Antibody Fv mutations against a bacterial 4Fe-4S ferredoxin-type protein

The target is a bacterial 4Fe-4S ferredoxin-type domain-containing protein.

Target sequence: MAGKIIINTERCKGCGLCVVVCPKNTIVVSENSNSIGYFPAKANNNDCTGCGACAIICPEAIIEVLRDDSGNVEILIETREEGEQGVIKEKK

Starting Fv, with each chain numbered sequentially: VH: QVQLVQSGAEVKKPGSSVKVSCKASGYIFRISTIEWVRQAPGQGLEWMGIILAVNGYTDYNQRFKGRVTITADESTSTAYMELSSLRSEDTAVYYCARGDYGYRGALGLWGQGTLVTVSS VL: DIVMTQTPLSLSVTPGQPASISCRSSQSLVNGNGFTKLHWYLQKPGQSPQLLIYEASNRASGVPDRFSGSGSGTDFTLKISRVEAEDVGVYYCMQDRGDSATFGQGTKLEIK

A model of the two together, with the target as the first chain:
Amino acid sequence: MAGKIIINTERCKGCGLCVVVCPKNTIVVSENSNSIGYFPAKANNNDCTGCGACAIICPEAIIEVLRDDSGNVEILIETREEGEQGVIKEKK
Amino acid sequence: QVQLVQSGAEVKKPGSSVKVSCKASGYIFRISTIEWVRQAPGQGLEWMGIILAVNGYTDYNQRFKGRVTITADESTSTAYMELSSLRSEDTAVYYCARGDYGYRGALGLWGQGTLVTVSS
Amino acid sequence: DIVMTQTPLSLSVTPGQPASISCRSSQSLVNGNGFTKLHWYLQKPGQSPQLLIYEASNRASGVPDRFSGSGSGTDFTLKISRVEAEDVGVYYCMQDRGDSATFGQGTKLEIK
């Protein structure tokens, strides 16, 4: 697979925007709630391209985007930790 | 009303470029995709590429060998497809279509089509 | 690219009779979440294509229940239980699982 996403499901509030924007339908809503009472998004990375749409649209900034370039894992978009000031970093 | 309205028909010479517009209205453009599909006269449908309006991410049919460029302008809710180095076999009707979340990304909304004629 | 093969390429049907169109893919169309990335479109004469069936078997809004889709993996069928005059046009299957989306060659439906 060309890309991979990691969702911090414990911080996800279940807005569903990432599900909507994913062109490969790699993200679904979980059947199980998280510790703060929401049904978080979860991903199956098999078809992920690493496009980054889900991370950019996420209001909680909790989605990390990675690309596997011939065994060299590259972080394209980083998450923001809870309580931190900052912006999602885009790495080329 | 929810619609995609495309720019008008064009006549082009071989070697030139064409840029077709696709204006969306009646829905939230940013959270959608626009895909481009063409149809040569009397022929079937051929997928050209996709753009994600939220961030401008594109993916292209490699058959076009980098001749196609798809862009979007969120402020005007308009997508564009530019095809360069035109040849006579590029004569076709060019469609834009929206990937519809309610249909798991299937193309539920189509523009009216734009005829591009390439002749010497 | 995933190759989509439709059969027949043309069919002529007496009104009220059933019709069946086959679509085969060169690779499985089931994605990592179990969704089947196979869709059916109808292009009526002089019109843009319109979505009939998404994910192999689900009718799009407004599509009559005489249209049904079935199949799994690589072998798919579109059926029309009773063909009506408004059903004339070209039917396309389409996959969006692969790196590039691809369409079948089309099946032209005509009324006898």
């Amino acid at each position: 697979m060309a890309g991979k996403i990691i969702i911090n499901t414990e911080r996800c509030k279940g807005c569903g925007l990432c599900v909507v924007v994913c062109p490969k339908n790699t993200i679904v809503v979980s059947e199980n709630s998280n510790s703060i009472g929401y049904f978080p998004a979860k991903a199956n990375n098999n078809d992920c391209t690493g496009c980054g749409a889900c991370a950019i649209i996420c209001p909680e900034a909790i989605i990390e985007v990675l690309r596997d370039d011939s065994g060299n894992v590259e972080i394209l978009i980083e998450t923001r930790e809870e309580g931190e000031q900052g912006v999602i970093k885009e790495k080329k | 009303q929810v619609q995609l309205v495309q720019s008008g028909a064009e006549v082009k010479k071989p070697g030139s470029s064409v840029k077709v517009s696709c204006k969306a209205s009646g829905y939230i453009f940013r959270i959608s995709t626009i895909e481009w599909v063409r149809q040569a006269p009397g022929q079937g449908l051929e997928w050209m590429g996709i753009i994600l309006a939220v961030n401008g991410y594109t993916d292209y049919n490699q058959r076009f060998k980098g001749r196609v460029t798809i862009t979007a302008d969120e402020s005007t809710s308009t997508a564009y497809m530019e095809l360069s180095s035109l040849r006579s076999e590029d004569t076709a009707v060019y469609y834009c279509a929206r990937g519809d979340y309610g249909y798991r990304g299937a193309l539920g909304l189509w523009g009216q089509g734009t005829l591009v004629t390439v002749s010497s | 690219d995933i190759v989509m093969t439709q059969t027949p390429l043309s069919l002529s049907v007496t009104p009220g009779q059933p019709a069946s169109i086959s679509c085969r893919s060169s690779q499985s169309l089931v994605n990592g979440n179990g969704f089947t990335k196979l869709h059916w479109y109808l292009q009526k004469p002089g019109q843009s294509p319109q979505l009939l069936i998404y994910e192999a078997s689900n009718r799009a809004s407004g599509v009559p229940d005489r249209f049904s889709g079935s199949g799994s993996g690589t072998d798919f069928t579109l059926k029309i239980s009773r063909v009506e005059a408004e059903d004339v046009g070209v039917y396309y299957c389409m996959q969006d699982r692969g790196d590039s989306a691809t369409f079948g060659q089309g099946t032209k439906l005509e009324i006898k």

Every structure here, and every gain, loss or lack of change in binding, is a computed estimate rather than a measurement.

The first mutant carries light A101D in CDR-L3. The starting design has no reliable placement on the target, so the alanine's contacts are unknown. Relative to the start, the mutation is predicted to favor complex formation. The Fv now settles into a pose with the aspartate just grazing target K24, so attraction between opposite charges may help. This mutant becomes the template, the design on which further mutations are made.

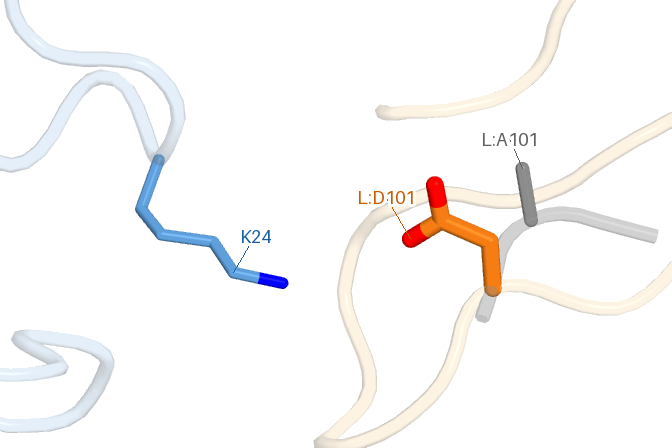
Light A101D beside target K24, with the old side chain gray, the new one orange and the target blue. These views use one predicted model apiece and draw its polar contacts as dashes; the discussion ignores those that don't recur across predictions.

Light N31H replaces a CDR-L1 asparagine that hydrogen-bonds to the backbone of target K24 and N25. The result is modelled as a far looser binder than the template. No dependable pose remains, perhaps because a ring cannot reproduce the geometry of the small amide.

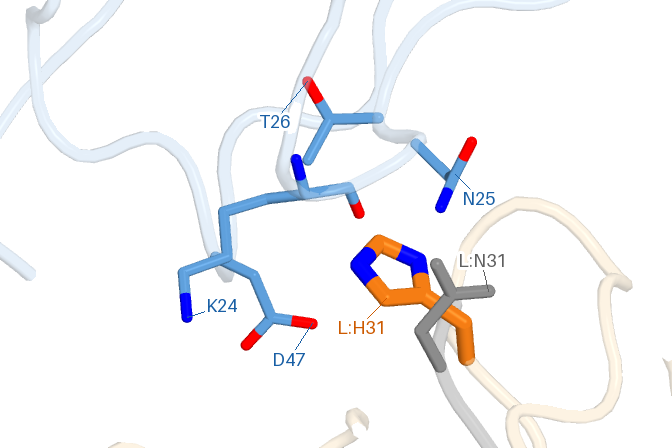
Light N31H with target K24, N25, T26 and D47.

Heavy I31L, light G32L and light D101P come together. Heavy I31 rests against target I56, light G32 brushes target N44 and D47, and light D101 grazes target K24. This mutant's predicted engagement with the target fades. Its placement is uncertain, and the loss cannot be assigned to any one mutation.

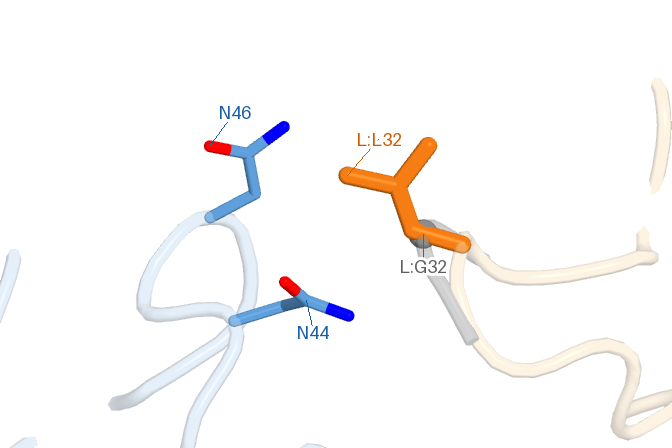
Light G32L with target N44 and N46.

Light R97S removes the CDR-L3 arginine that forms a salt bridge with target D47. Compared with the template, it is expected to strongly disfavor complex formation. The Fv has no settled position, probably because a short, neutral serine cannot replace the charge pair.

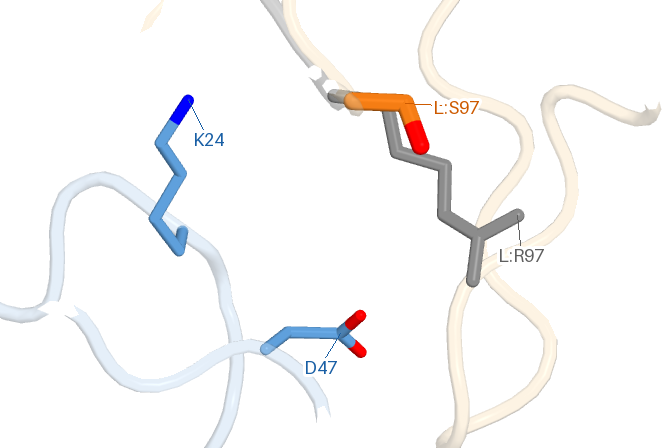
Light R97S with target K24 and D47.

Heavy Y57L changes a CDR-H2 tyrosine that hydrogen-bonds to target T49 and lies against target G50, C51 and R67. Computed binding is much looser than the template's. No clear pose emerges; leucine keeps hydrophobic bulk, but the site may need the flat ring or its hydroxyl.

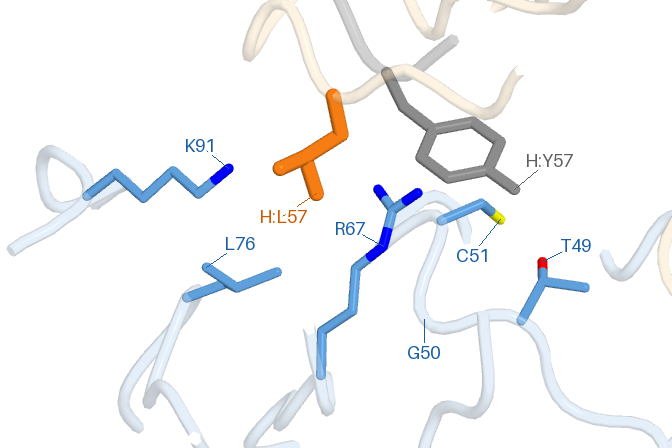
Heavy Y57L with target residues including T49, G50, C51 and R67.

Light R97W puts tryptophan in place of the arginine paired with target D47. Modelled engagement falls sharply. The pose is unresolved, as with serine, which suggests that size is no substitute for arginine's charged tip.

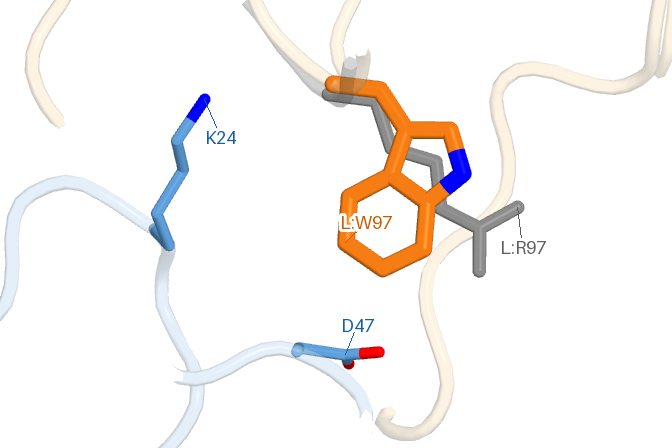
Light R97W with target K24 and D47.

Light N33L alters a CDR-L1 asparagine that hydrogen-bonds to the backbone of target N25 and T26 and leans on target V28. Relative to the template, it is predicted to disfavor complex formation. New contacts cannot be assigned, but a leucine side chain cannot make those hydrogen bonds, a likely reason for the decline.

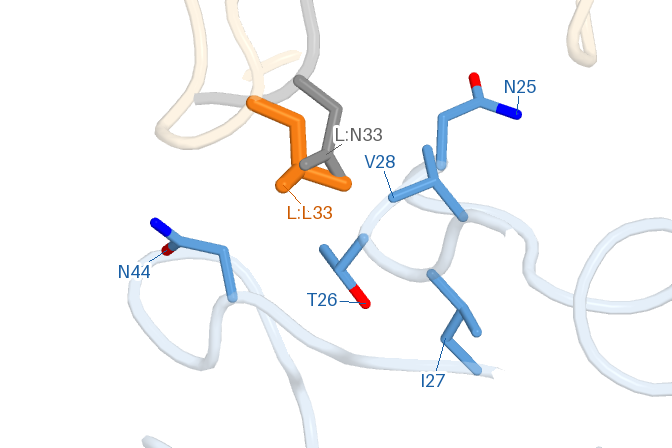
Light N33L with target N25, T26, I27, V28 and N44.

The next mutant combines heavy N55I, heavy T58Y and light G98Q. Heavy N55 hydrogen-bonds to the backbone of target C51 and contacts target I56, heavy T58 skims target R67, and the light G98 backbone hydrogen-bonds to target K24. The combination is expected to bind far more loosely than the template. It has no trustworthy pose, and either losing the amide or crowding the glycine site could contribute.

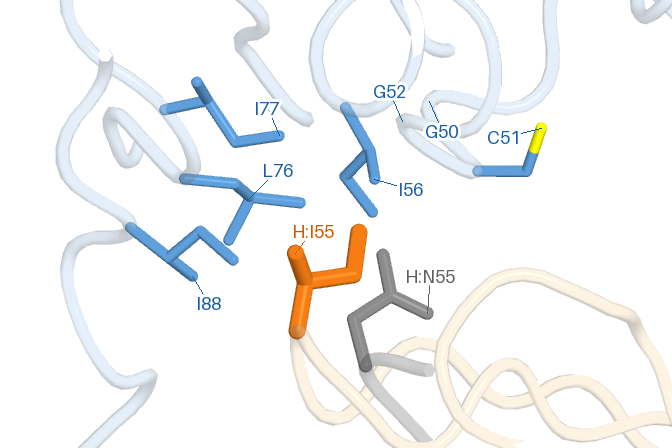
Heavy N55I with target residues including G50, C51, G52 and I56.

Heavy I31P, Y57F and Y101R are tried together. In the template, heavy I31 meets target I56, heavy Y57 meets target T49, G50, C51 and R67, and heavy Y101 in CDR-H3 covers target V20 and V21. Predicted engagement weakens, and the placement becomes unclear. The drop is smaller than for heavy Y57L alone, hinting that keeping the ring helps, though the accompanying mutations blur the comparison.

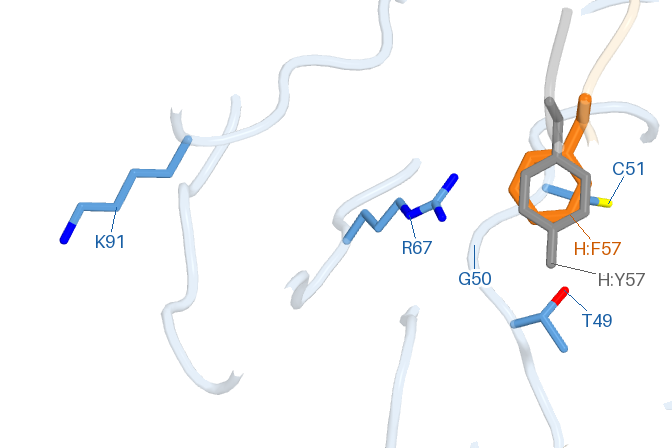
Heavy Y57F with target T49, G50, C51, R67 and K91.

Heavy T58E joins light N31Y and light F35L. The threonine skims target R67, the asparagine bonds to the backbone of target K24 and N25, and the phenylalanine rests on target N25. Against the template, the set is computed to strongly disfavor complex formation. No reliable pose results. Losing light N31 could be enough, as the histidine mutant suggests, but its share is not isolated here.

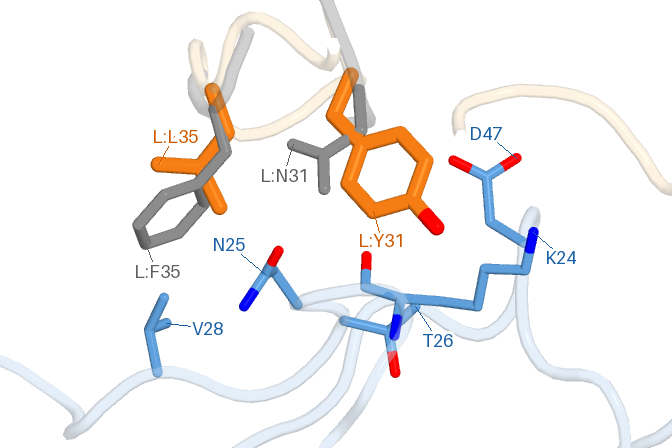
Light N31Y and F35L, laid onto the template's pose, with target K24, N25, T26, V28 and D47.

Light N31K, K37T and G98E all concern one target loop. Light N31 bonds to the backbone of target K24 and N25, light K37 to target N25 and the backbone of target P23, and the light G98 backbone to target K24. The mutant is modelled as a much looser binder than the template. Its position is undefined, plausibly because several neighboring hydrogen bonds are disturbed at once.

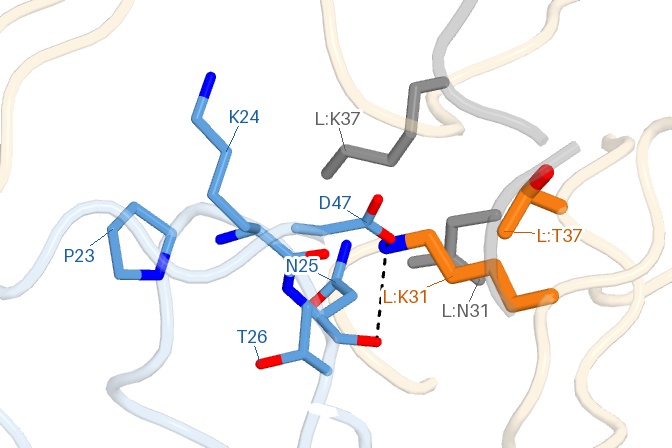
Light N31K and K37T with target P23, K24, N25, T26 and D47.

Light N31L, G32L and R97K replace the asparagine bonded to target K24 and N25, the glycine near target N44 and D47, and the arginine paired with target D47. Expected engagement drops steeply, leaving no credible pose. Keeping a positive charge at light 97 is insufficient in this combination, although lysine alone is untested.

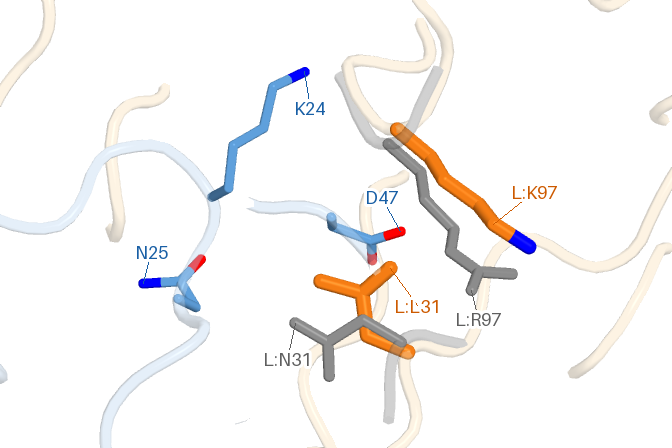
Light N31L and R97K, laid onto the template's pose, with target K24, N25 and D47.

Heavy Y57E puts an acid where tyrosine meets target T49, G50, C51 and R67. Relative to the template, it is predicted to greatly disfavor complex formation. No stable placement appears, despite the possibility of pairing with target R67. Together with the leucine result, this points to a need for the aromatic face.

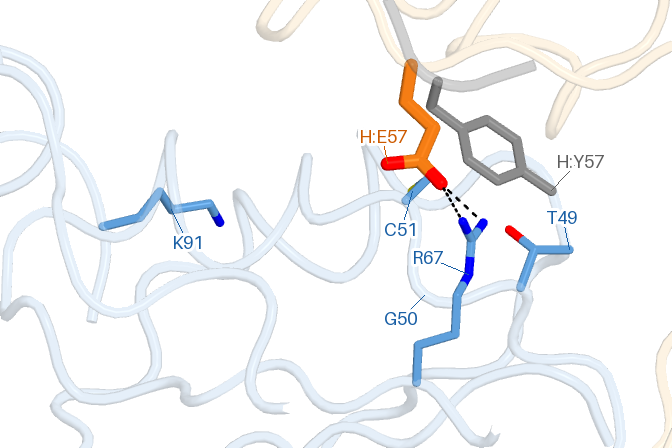
Heavy Y57E with target T49, G50, C51, R67 and K91.

Heavy Y101T shortens the side chain that covers target V20 and V21. The resulting Fv is computed to bind more loosely than the template. Its contacts are uncertain, but threonine is probably too small to cover these hydrophobic valines.

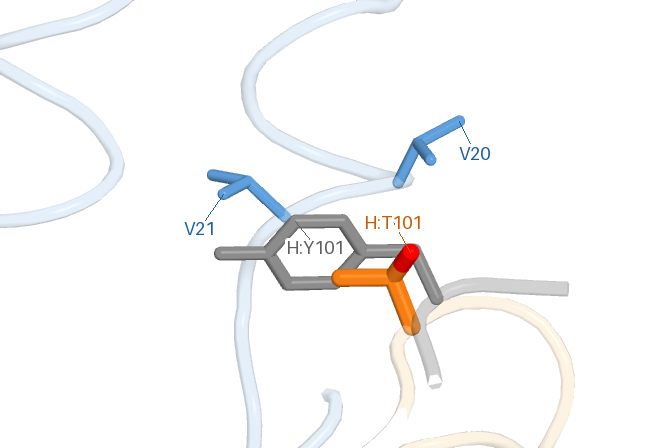
Heavy Y101T with target V20 and V21.

Heavy V54F, heavy Y101D and light R97Y change the valine against target I56, the tyrosine over target V20 and V21, and the arginine bridging to target D47. Modelled engagement fades severely, with no convincing pose. This agrees with the earlier losses at heavy 101 and light 97, and says little about heavy V54F itself.

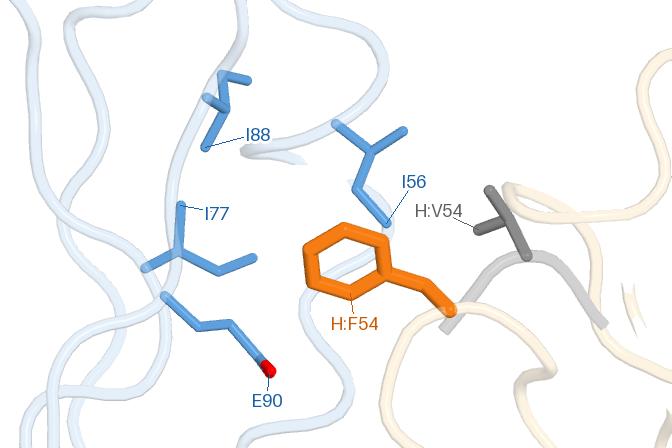
Heavy V54F with target I56, I77, I88 and E90.

Heavy G105K adds a long side chain at a CDR-H3 glycine that has no consistent target contact. Compared with the template, it is predicted to strongly favor complex formation. The lysine hydrogen-bonds to the backbone of target V20 and lies along target V21 and P23. Its amine probably suits an exposed carbonyl at the helix end, while its carbon chain covers nonpolar surface. Elsewhere, heavy R30 gains contact with target I57, heavy I31 reaches target V20, and heavy L52 shifts from target A53 to P23. Heavy Y57 loses its bond to target T49 and its contact with target G50, so that bond appears dispensable. This mutant becomes the template.

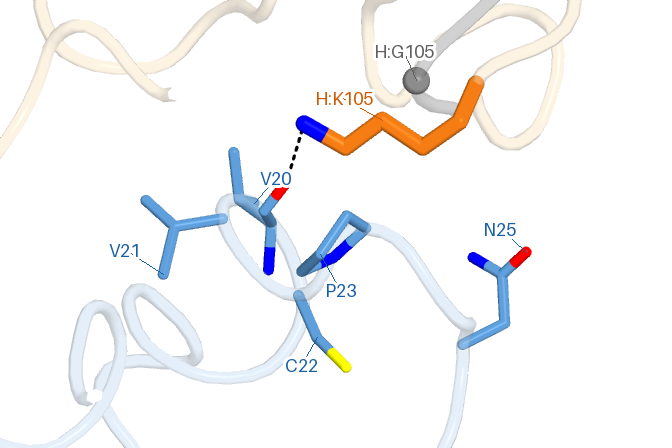
Heavy G105K with target V20, V21, C22, P23 and N25.

Light K37M replaces a lysine that, in this template, hydrogen-bonds to target N25. The mutant is expected to bind about as tightly as the template. Methionine only brushes target K24 and N25, but heavy R104 now lies against target N25 and bonds to it through its own backbone, which may compensate. The mutation is not kept.

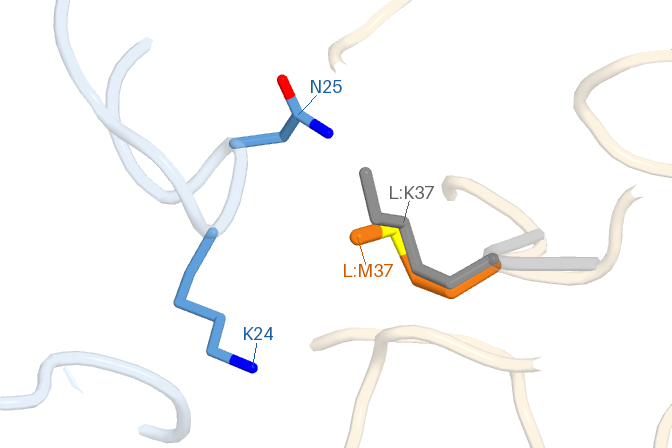
Light K37M with target K24 and N25.

Heavy I28T, heavy T33S and light D96N come together. Heavy I28 has no persistent target contact, heavy T33 grazes target P23, and the light D96 backbone hydrogen-bonds to target K24. Predicted engagement intensifies. Neither new heavy residue holds a steady contact, light N96 only skims target K24, and heavy K105 loses contact with target V21. The contacts do not explain the gain, and no single mutation can be credited. All three are kept.

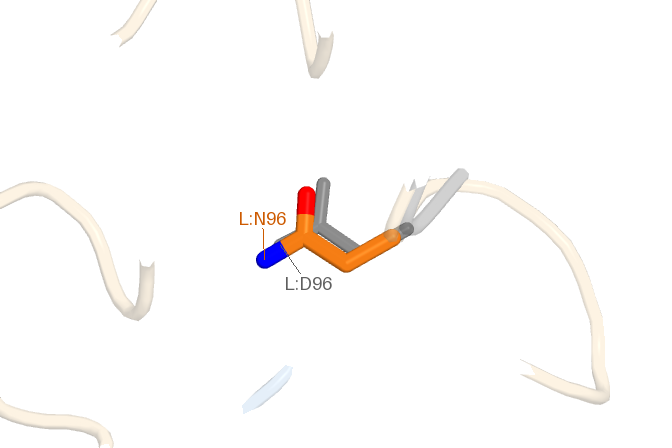
Light D96N, with no target residue close enough to be drawn.

The best design thus carries heavy I28T, T33S and G105K with light D96N and A101D. It is predicted to bind far better than the start, with moderate confidence in the modelled interface.

Final sequence: VH: QVQLVQSGAEVKKPGSSVKVSCKASGYTFRISSIEWVRQAPGQGLEWMGIILAVNGYTDYNQRFKGRVTITADESTSTAYMELSSLRSEDTAVYYCARGDYGYRKALGLWGQGTLVTVSS VL: DIVMTQTPLSLSVTPGQPASISCRSSQSLVNGNGFTKLHWYLQKPGQSPQLLIYEASNRASGVPDRFSGSGSGTDFTLKISRVEAEDVGVYYCMQNRGDSDTFGQGTKLEIK

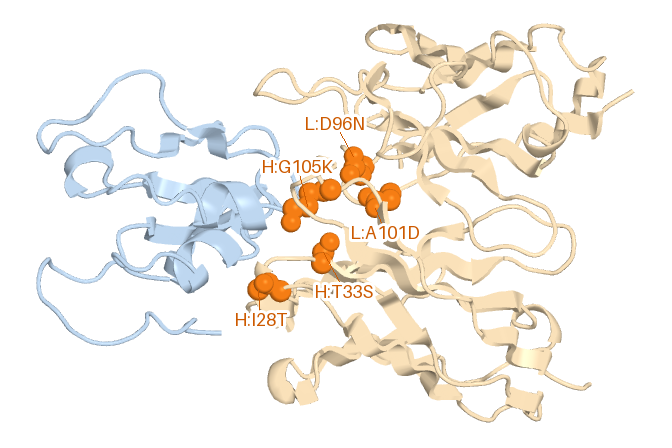
The whole final complex, with the target pale blue, the binder pale orange and side chains that differ from the start as orange spheres.

On the light chain, the predictions favor precise polar contacts. They call for asparagines at light 31 and 33 to meet the backbone of target K24 to T26, and arginine at light 97 to pair with target D47. Aspartate is preferred to alanine at light 101, although it is not among the final contacts, and light 37 accepts lysine or methionine. Light G32 and G98 supply backbone hydrogen bonds and light F35 covers target N25 and V28, but none is tested alone.

On the heavy chain, the predictions favor tyrosine at heavy 57 against target C51, tyrosine at heavy 101 over target V19 and V20, and lysine at heavy 105 reaching target P23 and the backbone of target V20. Heavy R30, I31, L52 and V54 add packing, and heavy N55 bonds to target C51 and E90, though their separate contributions are unknown. The changes to avoid, by these predictions, are trading the light-chain amides for rings or hydrophobic groups, removing the charge that meets target D47, and replacing either of those heavy-chain tyrosines with a smaller, nonaromatic side chain.